# Editing a minibinder against a lactoylglutathione lyase family enzyme

A proline in a surface loop is the landmark of this site, offering a binder both a nonpolar ring and a backbone carbonyl. Near it lie a leucine and a helix bearing a tyrosine and two adjacent glutamates. The target is a catechol 2,3-dioxygenase-like lactoylglutathione lyase family enzyme from Pseudomonadota, and the binder is a helical minibinder of 78 residues. Every structure and outcome here is a model's prediction, untested by experiment.

Target sequence: MIRGVHHISIHTKNLERILDFYQEAFGFMPVTEQIHWHENSFFDNVIGLSGTAGRLIMLKSHNLYLEVWEYTAPLGLQNEPLRPNDWGYTHFCVDTDNIEEDYSRLLRAGMKFNRPLPTETDGIRAIYGKDPDGNLIELQQVRMEHDFAFERLEYLALRADNE

Starting binder: MTDEEKLQRSLDISLDYFDHLLDEGYSEAEEENYGRQFFAGLMKKNLPDASDEEIAEIFDELWAEWLEAAAERRRRRQ

Co-folded model of the target and the binder:
């Protein structure tokens, strides 16, 4: 039986920088020590590559575990940053109760937004930005009465399952 | 926090936002337009019990301070 999503993962070229960003920006705190590996058949078999090495750590903020990896061998390939319409895993969205304060605070933490102001439609205020590695992140504020509000969205999923 | 402390915080945050607009190279008209919208949004969130009329009156008083501080920040970057 699948029990749910355990975590999401990101890969970085600079672990300390990205840890500092995610702690400052979103309150992600370590829940493990940093795990270093090299010459390890378990890691190679799970990953599906030979001769892997690097370090990883698990973080948590509120309702999400984030696993961060920094490979030292083999080095990852850097493709063009994903556009909003590109296929694949694209972004996660963080919810805020004060998008102006968090916009300003996230700028100081090192986030780069694609617009000077959030856009709004039907009680949803949202904006895309990127972490220091160029990973796409959405920041949103949704009025409490909206069907997509953080507190109400579980309701929609339950109704869809029962229909 | 008192309402006056919340208003000063809103002013400070909106001027830090203005510094970001300067770094991005927007025109002066754009800087003032975005700054006005951002500051008004902060005030509305930080004064949830105030009516729209009360917010507008307080904003008009603080907007002059914002403009003066923004002009000083622009001057210091030259």
């Amino acid at each position: 039986m699948i029990r749910g999503v355990h975590h999401i993962s990101i890969h970085t070229k600079n672990l300390e920088r990205i840890l500092d960003f995610y702690q400052e920006a979103f309150g992600f705190m370590p829940v493990t020590e940093q795990i270093h590996w090299h010459e390890n058949s378990f890691f190679d078999n799970v990953i599906g590559l030979s001769g892997t090495a690097g370090r990883l750590i698990m973080l948590k903020s509120h309702n999400l575990y984030l696993e961060v990896w920094e490979y030292t061998a083999p080095l990852g390939l850097q493709n063009e940053p994903l556009r909003p319409n590109d296929w694949g895993y694209t972004h996660f969205c963080v919810d805020t109760d004060n998008i102006e304060e968090d916009y300003s605070r996230l700028l100081r933490a090192g986030m780069k937004f694609n617009r000077p102001l959030p856009t709004e439609t039907d009680g949803i205020r949202a904006i895309y930005g990127k972490d220091p590695d160029g990973n796409l992140i959405e920041l949103q504020q949704v009025r409490m009465e909206h069907d997509f509000a953080f507190e109400r969205l579980e309701y929609l999923a339950l109704r869809a399952d029962n229909e | 926090m008192t309402d006056e402390e919340k208003l000063q915080r809103s002013l400070d945050i909106s001027l830090d936002y203005f510094d970001h607009l300067l770094d991005e190279g927007y025109s002066e008209a754009e800087e003032e337009n975005y700054g006005r919208q951002f500051f008004a949004g902060l005030m509305k969130k930080n004064l949830p019990d105030a009516s729209d009329e009360e917010i507008a009156e307080i904003f008009d008083e603080l907007w002059a301070e914002w403009l003066e501080a923004a002009a000083e920040r622009r001057r210091r970057r030259q």

At the start, the binder's first helix places R9 in a salt bridge with target E101, I13 against that same glutamate and H20 against target L107. Binder Y17 rests on target Y103 and hydrogen bonds to the backbone of the proline, P116. The target's P116 and L117 are surrounded by Y26, from a binder loop, and Y34 and Q37, from the second helix. Further along that helix, F38 meets target E100, Y103 and L117, while L42, K45 and N46 cover the target's N98, E100 and E101.

1. Y17→F, in the first helix, is predicted to bind worse than the starting design. Phenylalanine keeps the ring against target Y103 and also lies against P116 and L117, but it has no hydroxyl to bond with the P116 backbone. Binder L42 loses touch with target E101 as well. The added packing apparently cannot make up for these losses, and tyrosine stays.

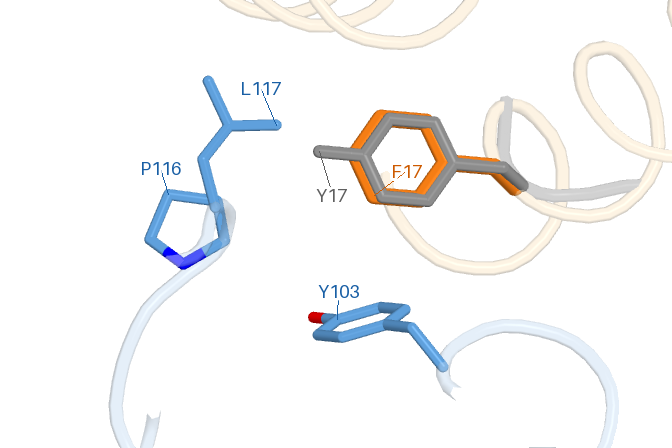
Y17→F beside target Y103, P116 and L117, with the old side chain in gray, the new one in orange and target residues in blue. Each close-up shows one of several predicted models, with close polar atoms joined by dashes; the text counts only contacts that most of the models share.

2. K45→A, in the second helix, is predicted to be beneficial. Lysine and alanine both sit against target N98, so the contacts do not explain the gain. Alanine favors helices and has no flexible chain to immobilize, which may help. This variant becomes the running best.

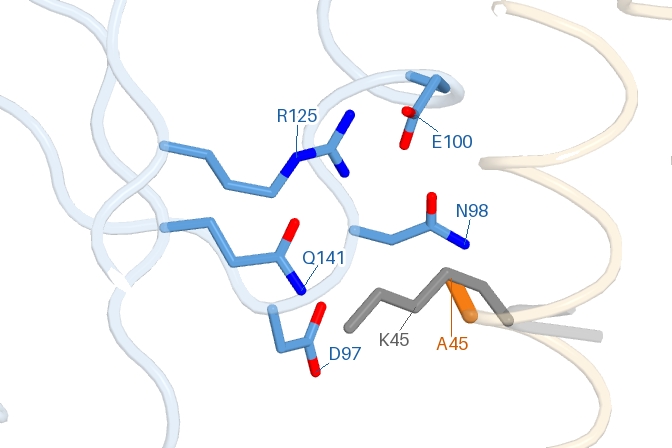
K45→A with target D97, N98, E100, R125 and Q141.

3. For D16→E, in the first helix, the predicted effect is neutral. Aspartate only grazes target S104 and R108, whereas the longer glutamate makes a hydrogen bond to the first and a salt bridge to the second. The cost of shedding water and ordering the side chains may cancel the benefit. The edit is not kept.

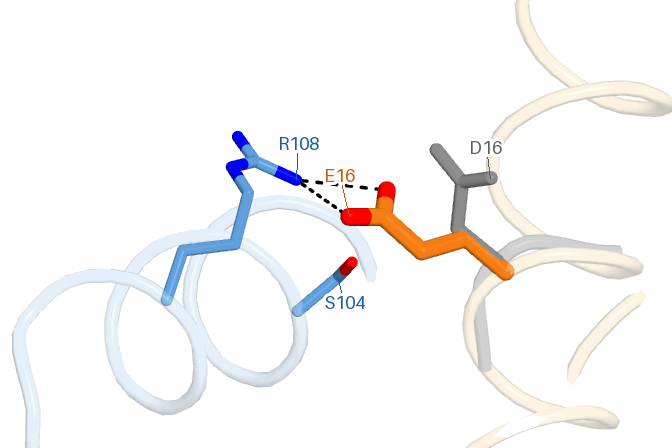
D16→E with target S104 and R108.

4. G41→K + E65→A, in the second and third helices, is predicted to be advantageous. Glycine hardly reaches target E100, but lysine lies along it and forms a salt bridge with E120, although this brings it near the target's positively charged R125. Position 65 has no lasting target contact before or after. Elsewhere, binder Y17 settles against target P116, and binder N46 recovers a hydrogen bond to E101 that had lapsed. The new contacts center on the lysine, but this comparison cannot divide the credit. Both edits join the running best.

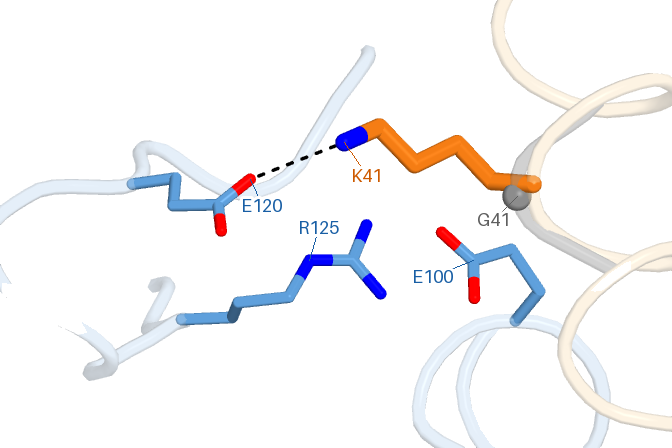
G41→K with target E100, E120 and R125.

5. A45→S is predicted to be tolerated, with no real gain. In the running best, alanine now only brushes target N98, and serine is similarly marginal against N98, E100 and R125. Its hydroxyl finds no steady partner on the target, which may be why little changes. Alanine remains.

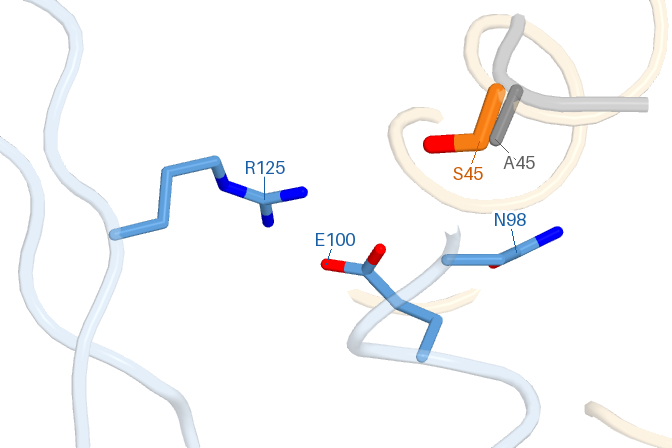
A45→S with target N98, E100 and R125.

6. With Y17→W, the design is predicted to bind worse. Tryptophan keeps the contact with target Y103 and the hydrogen bond to the P116 backbone, but its ring leans on L117 in place of P116. Other contacts appear: a backbone hydrogen bond from binder I13 to target S104, binder L21 against P116, and binder K41 against R125. The contacts alone do not explain the decline, though the larger ring may nudge the interface into a less favorable fit. Tyrosine is retained.

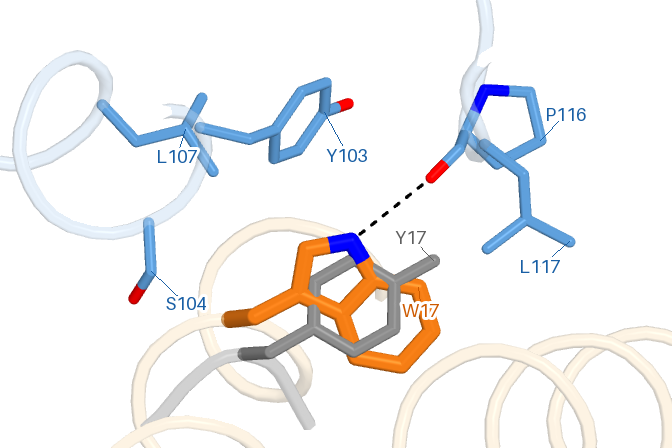
Y17→W among target Y103, S104, L107, P116 and L117.

7. R9→K, in the first helix, is predicted to be neutral. Lysine preserves the salt bridge with target E101, while binder N46 loses its hydrogen bond to that residue. Either positive side chain seems able to serve here, and the running best keeps arginine.

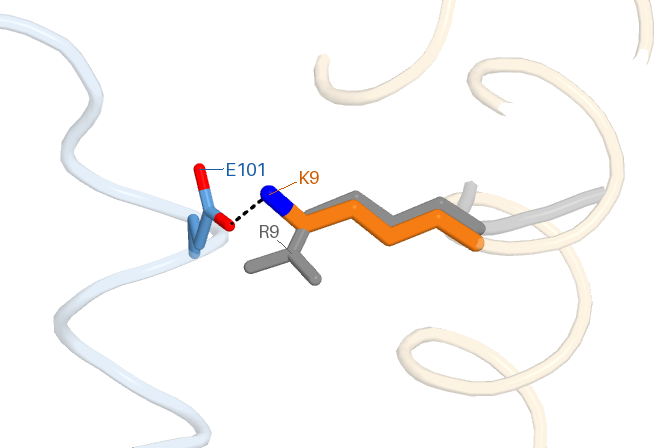
R9→K with target E101.

8. N46→A, in the second helix, is predicted to be tolerated, leaving the design about level. The hydrogen bonds to target N98 and E101 disappear, and alanine makes no steady contact in their place, although binder K41 comes to rest on target R125. Those bonds may be worth little more than the ones the same groups can make with water. The edit is not carried forward.

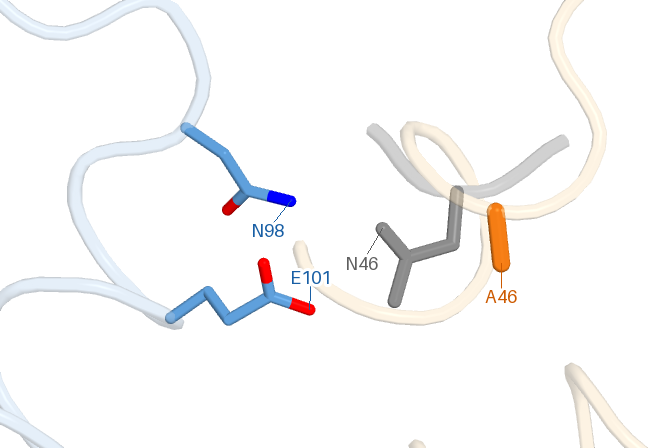
N46→A with target N98 and E101.

9. L42→K, in the second helix, is predicted to be severely damaging. Leucine nestles against target E100 and E101, and lysine trades that packing for a salt bridge with E101. Binder F38 also loses target Y103, and binder N46 loses its hydrogen bonds to N98 and E101. Glutamates have nonpolar carbons below their charged tips, and a snug fit against these may matter more here than a matching charge. Leucine stays.

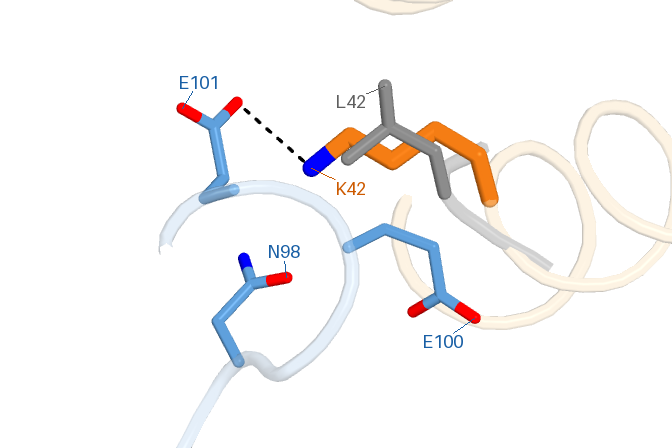
L42→K with target N98, E100 and E101.

10. The K41→V variant is predicted to bind worse than the running best. Valine still touches target E100 and avoids the like charge of R125, but it gives up the salt bridge with E120. This suggests that lysine's reach and charge outweigh any repulsion, although valine's poorer fit to a helix could also contribute. Lysine is kept.

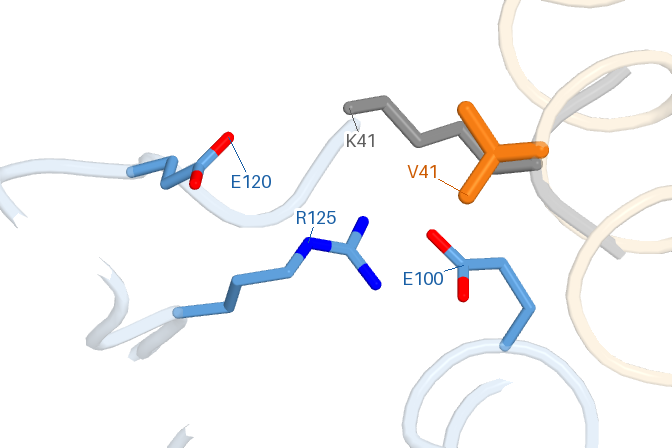
K41→V with target E100, E120 and R125.

11. R73→A, in the third helix, is predicted to be beneficial. Neither residue makes steady contact with the target, yet binder R9 now lies against target E101 in addition to their salt bridge, and binder K41 lies against R125. The effect is presumably indirect, perhaps through relief of charge crowding in the binder's arginine-rich tail. This variant becomes the running best.

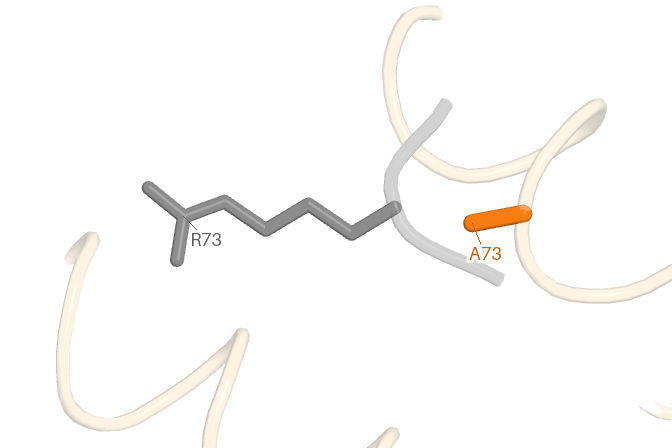
R73→A, with the old binder laid onto the new pose and no target residue close enough to draw.

12. The prediction for E28→I, early in the second helix, is neutral. Neither glutamate nor isoleucine engages the target, so the new hydrophobic side chain seems to have nothing to offer the interface. The running best is unchanged.

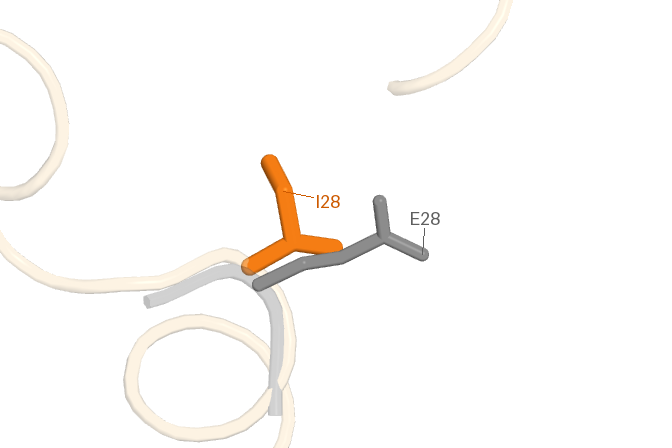
E28→I, with no target residue close enough to draw.

13. K41→G is predicted to be strongly deleterious. Restoring the original glycine removes the salt bridge with target E120 and the packing against E100 and R125, leaving only a faint touch on E100. Binder R9 also loses its packing against E101. Because E65→A is still present, this variant isolates position 41 and shows that the lysine matters in its own right. Glycine's flexibility may also loosen the helix. Lysine stays.

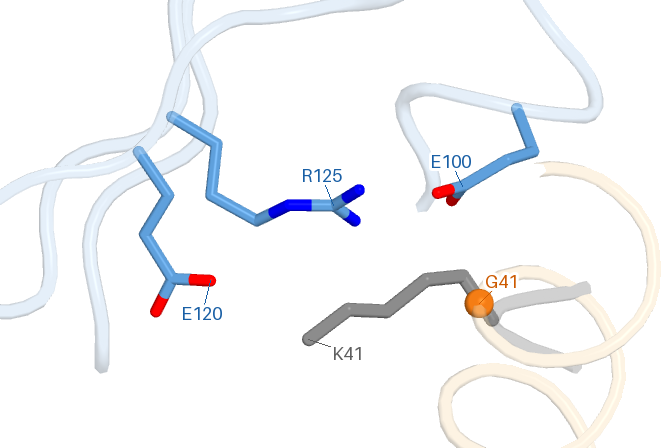
K41→G with target E100, E120 and R125.

14. A40→H, in the second helix, is predicted to be damaging. Neither side chain has a lasting target contact, but the packing of binder R9 on target E101 and of binder K41 on R125 is lost. No direct contact accounts for the result; histidine may subtly disturb the helix next to K41. The edit is dropped.

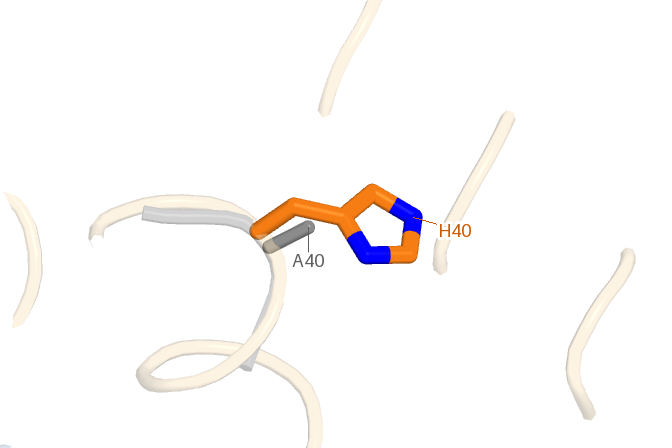
A40→H, with no target residue near enough to be shown.

15. Y17→D is predicted to bind far worse. The variant cannot be placed on the target with confidence, so its contacts are unknown. Aspartate lacks the ring that rested on target Y103 and P116, is probably too short to reproduce the backbone hydrogen bond, and would bring a charge into a largely nonpolar patch. Tyrosine remains.

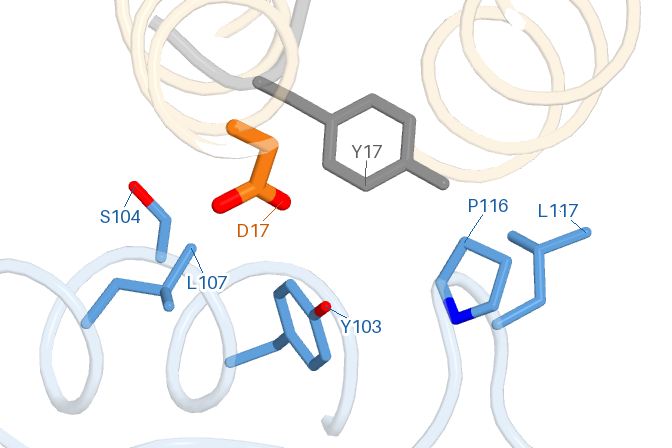
Y17→D, with the variant laid onto the earlier design's pose beside target Y103, S104, L107, P116 and L117.

16. L42→V is predicted to be highly deleterious. Leucine in the running best rests against target E100, and so does valine, so the contacts leave this large drop unexplained. Valine is shorter and branches next to the backbone, and it may fill the space or support the helix less well. Taken with L42→K, this suggests a need for leucine's shape as well as its nonpolar character. The edit is not kept.

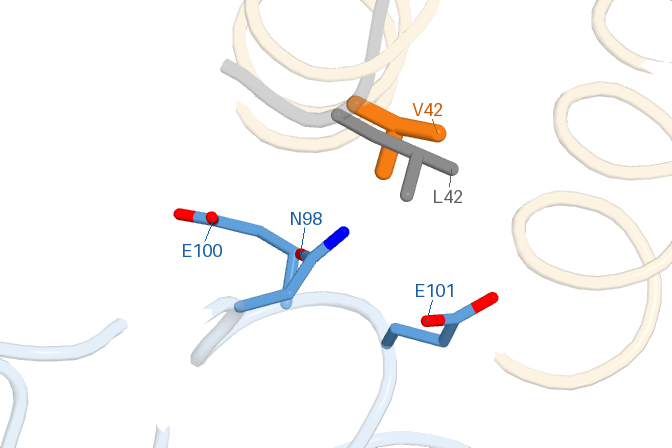
L42→V with target N98, E100 and E101.

The best design overall is variant 11, which carries G41→K + K45→A + E65→A + R73→A. It is predicted to bind far better than the starting design, and its interface is modelled with confidence.

Final binder: MTDEEKLQRSLDISLDYFDHLLDEGYSEAEEENYGRQFFAKLMKANLPDASDEEIAEIFDELWAAWLEAAAEARRRRQ

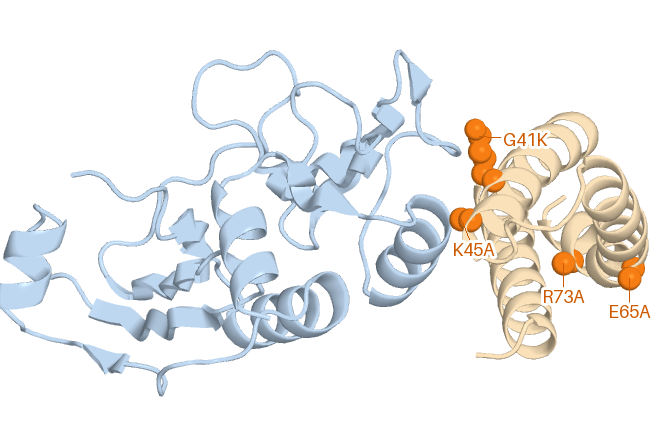
The whole final complex, with the target in pale blue, the binder in pale orange and the side chains that differ from the start as orange spheres.

The predictions favor an interface carried by binder positions 17, 41 and 42. At 17 they favor tyrosine, which lies against target Y103 and P116 while bonding to the P116 backbone. At 41 they favor lysine, long enough to lie along target E100 and pair with E120. At 42 they favor leucine, fitted against E100. Binder I13, H20, Y26, Y34, Q37 and F38 supply the surrounding packing, though no variant tests them.

There is more freedom elsewhere. Arginine and lysine both serve at 9, a small residue suits 45, and neither adding polar contacts at 16 nor removing them at 46 makes much difference. Away from the target, alanine is favored over arginine at 73 and over histidine at 40. The edits to avoid, according to the predictions, are a different ring or an acid at 17, a short uncharged residue at 41, and either lysine or valine at 42.